# Fitting a nanobody to the sigma-G inhibitor Gin

The target was Gin, a small protein from Bacillales that inhibits the sporulation sigma factor sigma-G.

Target sequence: MVFCPFCEQGVVCKAKVKRLNKVIFICDECDTVWRTPEINDKVDCEPFDIYMEKYGIRGLWSELEDINRNW

Starting nanobody: QVQLVESGGGLVQAGGSLRLSCAVSGRTEDVRINGWFRQAPGKEREFVAGINVISGRTYVADSAKGRFTISRDNAKNSVYLQMDSLKPEDTALYYCAARPQGRFERYPGASEYDYWGQGTQVTVSS

Co-folded model of the target and the binder:
């Protein structure tokens, strides 16, 4: 398991955004998104709704599939 | 598009228990955090308890710790607030609330919740 370095409460999940066919890494508590598997507060990250807004999609977890906590 | 309907309020003697229910319907996929707030006459609406639907993590205000428990039944899309050891100062209108975003702060304030129920009255007599 990879614990979220920002909120220190959640678990970072590997998931796929269904409509984009893109893999992201997302905290299940605060919704912080990383685009790569290198999870730390020095790597570019952003809120899920901000990430998804760039593609005209609401930042809802129903847009995700293949959610995996043990990646 | 999310509807919230509270039930289970009533009159109870101090030291008693009540269980509040919140039925969640509509676009339930738009709910990440379910919370309970309360408002006593002449006071501001205050956070009581919340649950993250995905992580399962729960949060309870200091005034209710050890006495109130929040839980969720995903199959029924329902959120419950078990209130034990009730005191007269727990008398308030209790609201179910929901927001679509994950928790950015430990206790999101009322202004950060998008959806609200109409409230259920809890009255605790001495």
């Amino acid at each position: 398991m990879v614990f979220c370095p920002f909120c220190e409460q959640g678990v970072v999940c590997k998931a796929k955004v269904k409509r984009l066919n893109k893999v992201i890494f997302i905290c299940d508590e605060c919704d912080t998104v990383w685009r790569t598997p290198e999870i730390n507060d020095k790597v570019d990250c952003e809120p899920f709704d901000i990430y998804m807004e760039k593609y005209g999609i609401r930042g809802l977890w129903s847009e995700l599939e293949d959610i995996n906590r043990n990646w | 598009q999310v509807q919230l309907v509270e039930s289970g309020g009533g009159l109870v003697q101090a030291g008693g228990s009540l269980r509040l229910s919140c039925a969640v319907s509509g676009r339930t996929e738009d709910v990440r955090i379910n919370g309970w707030f309360r408002q006593a006459p002449g006071k501001e609406r205050e956070f009581v308890a919340g649950i993250n639907v995905i992580s399962g993590r729960t949060y309870v205000a200091d005034s209710a710790k050890g006495r109130f428990t929040i839980s969720r039944d995903n199959a029924k899309n329902s959120v419950y607030l078990q209130m034990d050891s009730l005191k007269p100062e727990d008398t308030a209108l209790y609201y179910c609330a929901a927001r679509p975003q994950g928790r950015f702060e430990r206790y999101p304030g009322a202004s950060e919740y998008d959806y609200w129920g109409q409230g259920t009255q809890v009255t605790v007599s001495s």

The site centered on an acidic stretch of Gin made up of D28, E29, C30 and D31. Around it lay a loop carrying C7 and Q9, and a segment from R58 to S62 that included the hydrophobic L60 and W61. Numbering runs sequentially along each chain and follows no antibody scheme. All structures and effects on binding were computed, not measured, and may be mistaken.

At the start, the nanobody's CDR1 loop formed a salt bridge from R32 to Gin D31. In CDR2, N52, S55 and Y59 hydrogen-bonded to Gin E29, while CDR3 bonded to the acidic stretch through its backbone. Each mutant was made from, and compared with, the working design, meaning the best so far. All swaps were in the nanobody.

## The acidic stretch and its flanks

The first mutant combined R57N in CDR2 with P100L in CDR3, and predicted affinity rose. R57 had lain against Gin Q9 and E29 and hydrogen-bonded to the Q9 backbone. The shorter asparagine kept that bond and added one to Gin E29, whose carboxylate is a natural partner for an amide. P100 had only grazed Gin R58 and L60, and leucine found no lasting contact. The new bond may have helped, but the swaps were not tested separately. Both entered the working design.

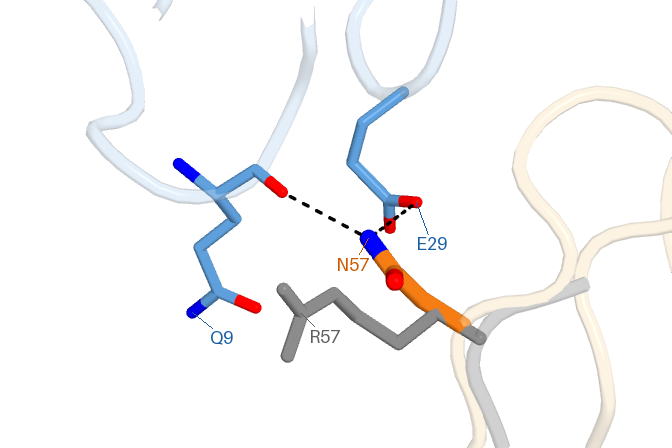
R57N is shown with the old side chain in gray, the new one in orange, and Gin Q9 and E29 in blue. In every panel, a dashed line is a polar contact in that particular model; only those that persist from model to model count as bonds in the text.

With N57D and Q101W, predicted affinity fell sharply. No reliable pose emerged, leaving only the old contacts to interpret. Aspartate would put a negative charge where N57 had bonded to Gin E29. Tryptophan might not fit where Q101 had rested on Gin L60 and bonded to the W61 backbone. Either could have been responsible, and neither was kept.

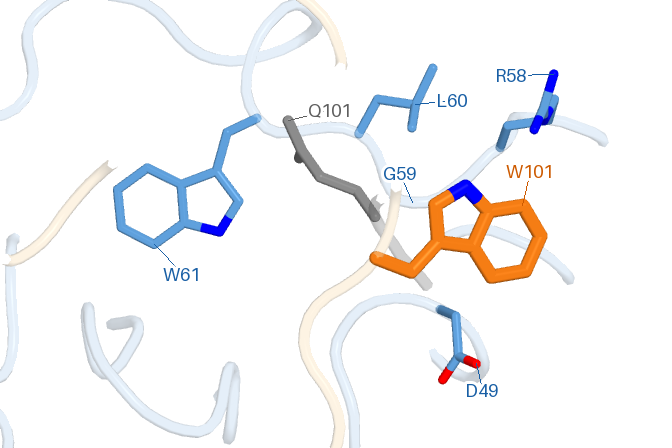
Q101W is shown with Gin D49, R58, G59, L60 and W61.

I54G underperformed in silico and was set aside. Isoleucine had packed against Gin D28 and W61, whereas glycine offered only a backbone hydrogen bond to Gin R69. New contacts elsewhere apparently did not make up for removing a hydrophobic side chain from beside the tryptophan.

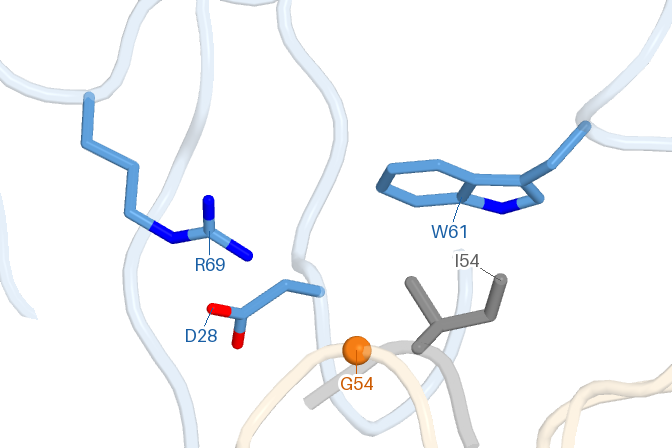
I54G appears beside Gin D28, W61 and R69.

Pairing N57R with L100E was predicted to be damaging. Both new residues formed salt bridges, R57 with Gin E29 and E100 with Gin R58. However, nanobody N52 lost its bond to the Gin E29 backbone, and I54 came away from Gin D28. Surface salt bridges often barely repay the cost of stripping water from their charges, which may have applied here. N57 and L100 stayed.

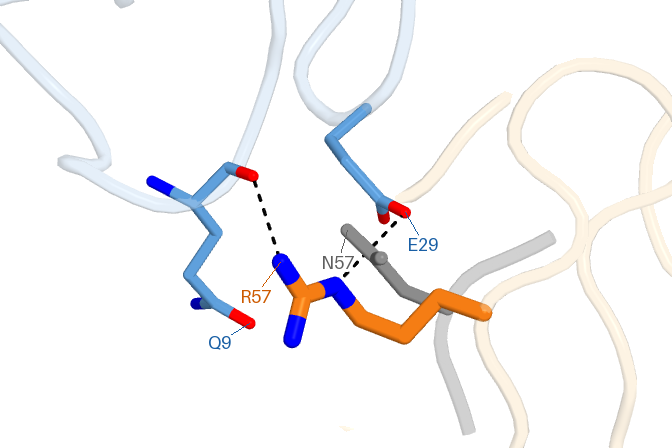
N57R is drawn with Gin Q9 and E29.

Predicted affinity decreased with S55R. Serine had sat against Gin D28 and E29, hydrogen-bonding to the latter. Arginine made salt bridges to both and reached Gin Q9 and G10, but nanobody N52 and I54 lost contacts with the acidic stretch. The long side chain probably unsettled its neighbors, and serine was retained.

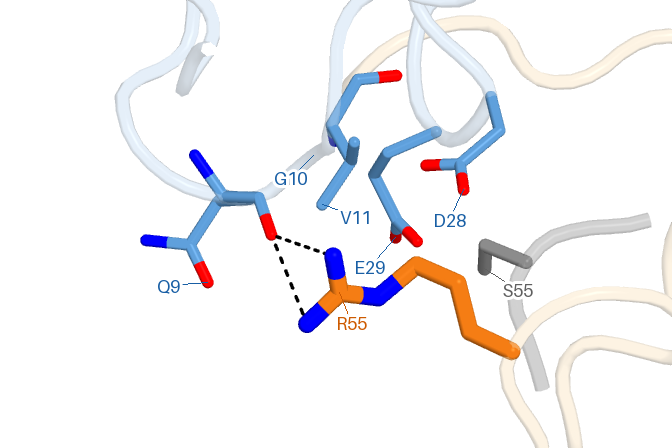
S55R is shown among Gin Q9, G10, V11, D28 and E29.

## Where CDR1 met D31 and L60

A mutant carrying D30Y, Q101W and F104Y underperformed badly in silico and was dropped. It could not be placed on Gin with confidence. Previously, D30 had brushed Gin L60, Q101 had contacted Gin L60 and W61, and F104 had rested on Gin E29 and C30. Q101W had now featured in two large predicted losses, which cast suspicion on its bulk, although neither mutant isolated it.

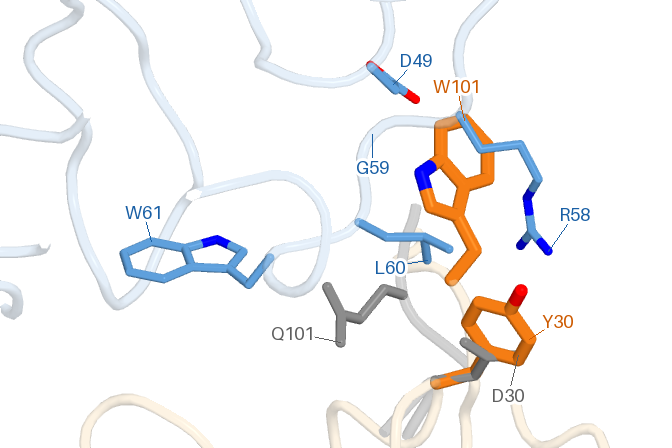
Q101W and D30Y are laid onto the earlier design's pose, with Gin D49 and R58 through W61.

R32N alone caused a steep fall in predicted affinity and left no dependable pose. Arginine had hydrogen-bonded to the backbone of Gin D28 and E29 while forming a salt bridge with D31. Asparagine, short and neutral, presumably lacked the reach and charge to take over.

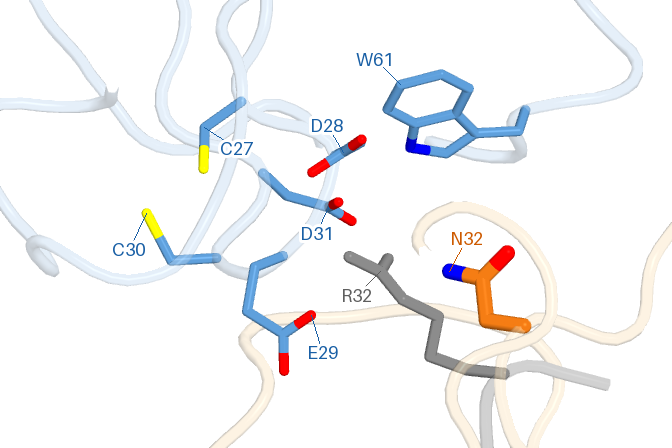
R32N is shown with Gin C27 through D31 and W61.

At the same position, R32K outperformed the working design in silico and was adopted. Lysine preserved the salt bridge to Gin D31 and the bond to the D28 backbone, and it packed against Gin E29 instead of bonding to its backbone. Nanobody D30 also settled onto Gin L60. Read alongside R32N, this suggested that the position needed a positive charge on a long, flexible arm, with lysine's compact tip perhaps the easier fit.

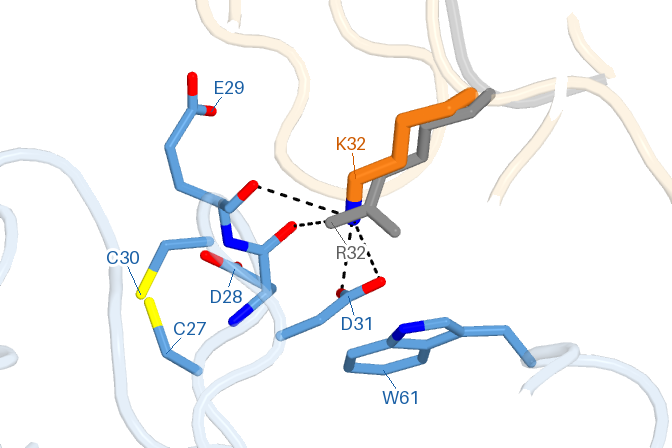
R32K is drawn with Gin C27 through D31 and W61.

D30I was predicted to be tolerated, with essentially no change. Aspartate had formed a salt bridge with Gin R58 and touched L60, and isoleucine kept only the L60 contact. Either the bridge was worth little or hydrophobic packing compensated for it. The working design kept D30.

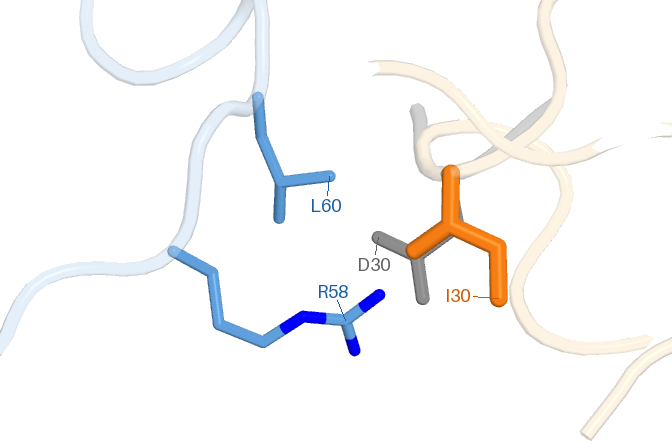
D30I appears next to Gin R58 and L60.

## The cysteine edge and the W61 side

Predicted affinity increased when F104W and G109S were introduced together in CDR3. F104 had by then been lying against Gin P47, whereas tryptophan lay against Gin C7. Position 109 had no persistent contact before or after. Elsewhere, nanobody K32 gained packing with Gin W61, and D30 traded its bridge to Gin R58 for a hydrogen bond to S62. The benefit may have come from this wider adjustment and could not be assigned to either swap. Both were carried forward.

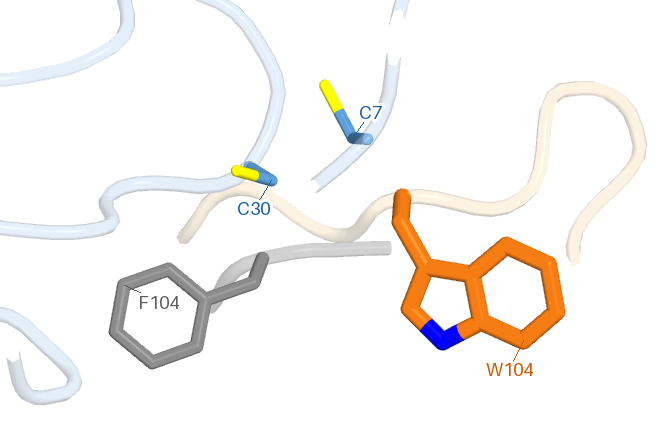
F104W is shown with Gin C7 and C30, the old binder laid onto the new pose.

W104Y lowered predicted affinity, so tryptophan remained. Tyrosine contacted Gin F6 and C30 in place of C7. Meanwhile, nanobody E29, D30 and K32 lost their contacts with Gin S62 or W61, and nanobody R27 came close to the similarly charged Gin R58. A swap in CDR3 thus seemed to exact part of its cost in CDR1.

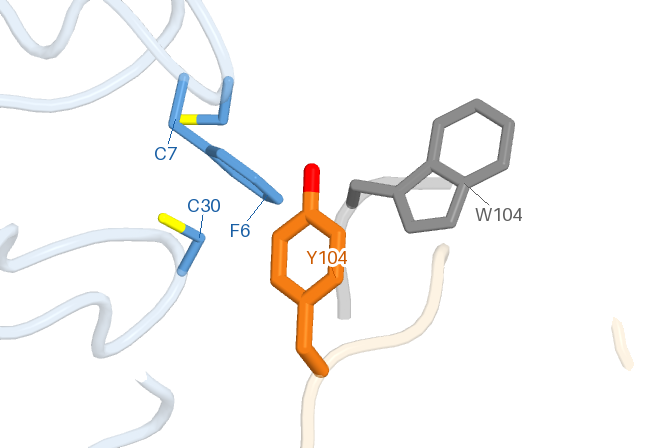
W104Y is shown with Gin F6, C7 and C30, the old binder laid onto the new pose.

K32W was predicted to be severely damaging and yielded no trustworthy pose. Lysine had linked the Gin D28 backbone, D31 and W61. A rigid, uncharged indole could not replace the salt bridge and was probably too bulky as well. Lysine stayed.

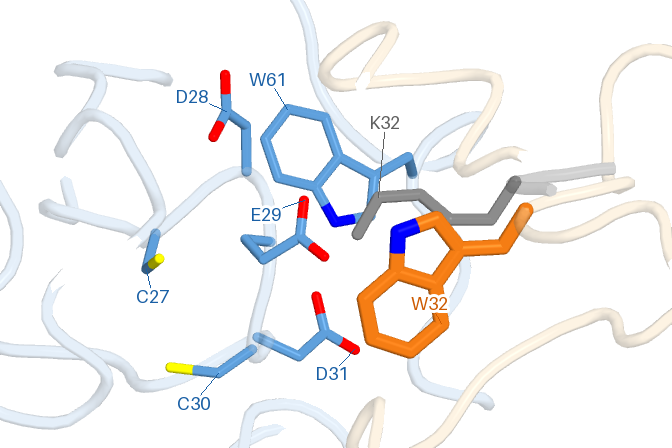
K32W appears with Gin C27 through D31 and W61.

With L100D, predicted affinity fell and the swap was discarded. Leucine had come to rest on Gin L60 in the working design, while aspartate merely skimmed Gin R58. The CDR1 contacts with Gin W61 and S62 disappeared too. Together with the earlier mutant containing L100E, this suggested that an acid suited the position poorly despite the nearby arginine.

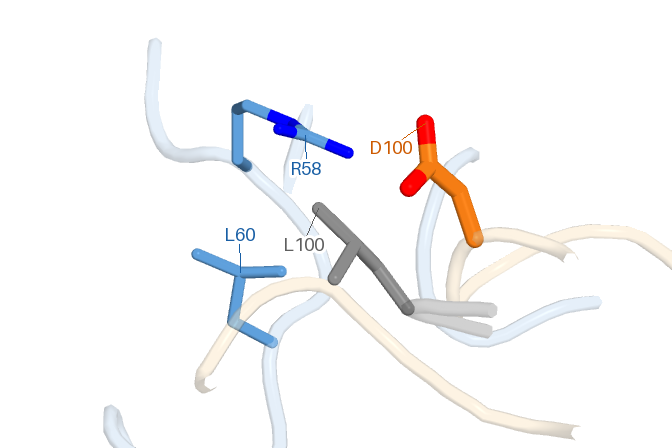
L100D is drawn beside Gin R58 and L60.

## Around Gin E29 and Q9

The combination of S55G and R103I underperformed in silico and was not kept. Glycine gave up serine's hydrogen bond to Gin E29 and made only glancing contact with Gin D28 and R69. Position 103 kept its backbone-to-backbone bond with Gin E29, an interaction that needs no particular side chain. The missing hydroxyl was the more visible explanation, though R103I may have contributed.

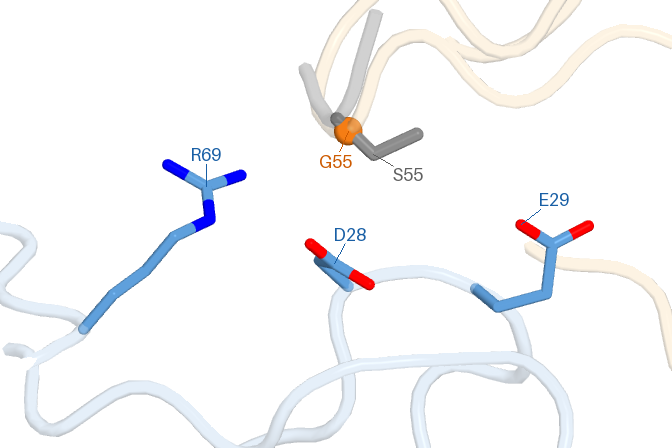
S55G is shown with Gin D28, E29 and R69.

For N57R with R106G, predicted affinity decreased, and the working design stood. Arginine replaced asparagine's hydrogen bond to Gin E29 with salt bridges to Gin D28 and E29 and a bond to the Q9 backbone. Glycine removed the packing of R106 against Gin Q9, and CDR1 lost its contacts with Gin W61 and S62. Those losses may have outweighed the added charge pairs.

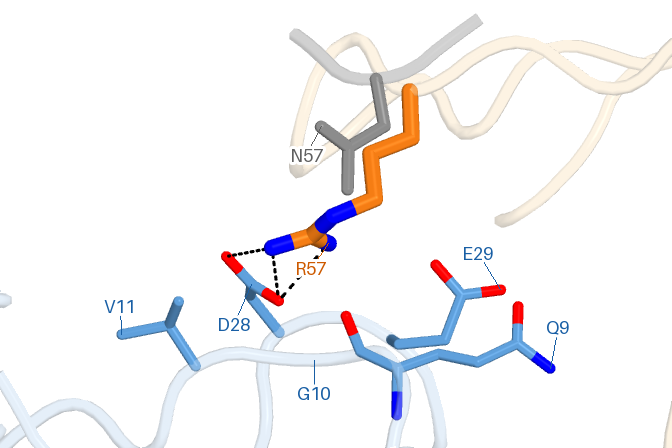
N57R appears among Gin Q9, G10, V11, D28 and E29.

Together, V53T, W104L and S111G were predicted to be advantageous, and all were adopted. Where tryptophan had leaned on Gin C7, L104 hydrogen-bonded through its backbone to Gin E29. Positions 53 and 111 had no stable target contact in either form. Nanobody N57 gained a bond to the Gin Q9 backbone, Y59 switched from Gin E29 to Q9, and K32 moved its bond from the backbone of Gin D28 to that of E29. The smaller leucine may have let CDR3 sit more comfortably, but indirect effects of the other swaps were also possible.

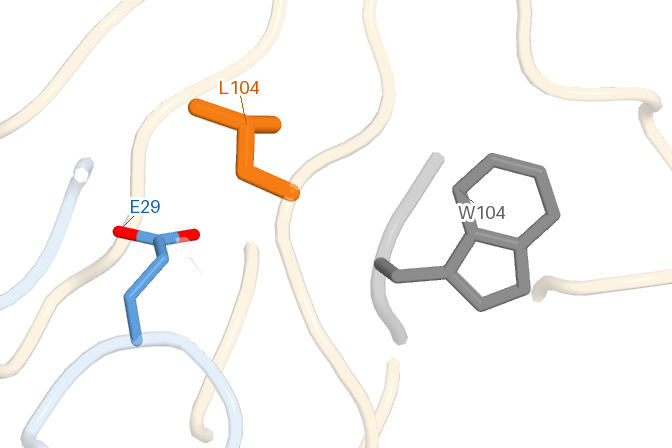
W104L is shown with Gin E29, the old binder laid onto the new pose.

## The whole interface

That mutant was the best design overall. It carried R32K, V53T, R57N, P100L, F104L, G109S and S111G, far outperformed the starting nanobody in silico, and had a confidently predicted interface.

Final nanobody: QVQLVESGGGLVQAGGSLRLSCAVSGRTEDVKINGWFRQAPGKEREFVAGINTISGNTYVADSAKGRFTISRDNAKNSVYLQMDSLKPEDTALYYCAARLQGRLERYPSAGEYDYWGQGTQVTVSS

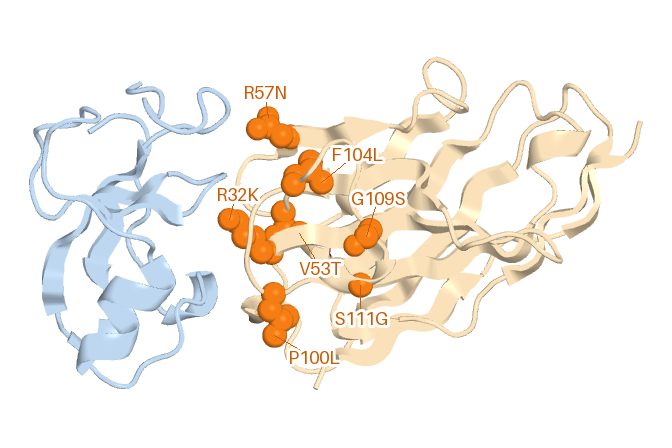
The final complex shows Gin in pale blue and the nanobody in pale orange, with side chains that differ from the start as orange spheres.

The predictions favored a long, positive side chain at nanobody position 32, preferably lysine, paired with Gin D31 and lying against W61. They favored compact, neutral hydrogen-bond donors around Gin E29, supplied by N52, S55 and N57, although N52 was never varied and position 57 never alone. Hydrophobic I54 covered Gin W61, and Q101 met Gin G59 and L60. Leucine was preferred to an acid at position 100. The best design also had leucine at 104, with its backbone bonded to Gin E29, while position 30 accepted either aspartate or isoleucine.

The predictions argued against removing the charge at position 32, trimming 54 to glycine, or placing arginine at 55 or tyrosine at 104. Less directly, they disfavored glycine at 55, arginine or aspartate at 57, and tryptophan at 101. Even against this acidic site, they preferred an intact network of hydrogen bonds and packing to extra salt bridges gained at its expense.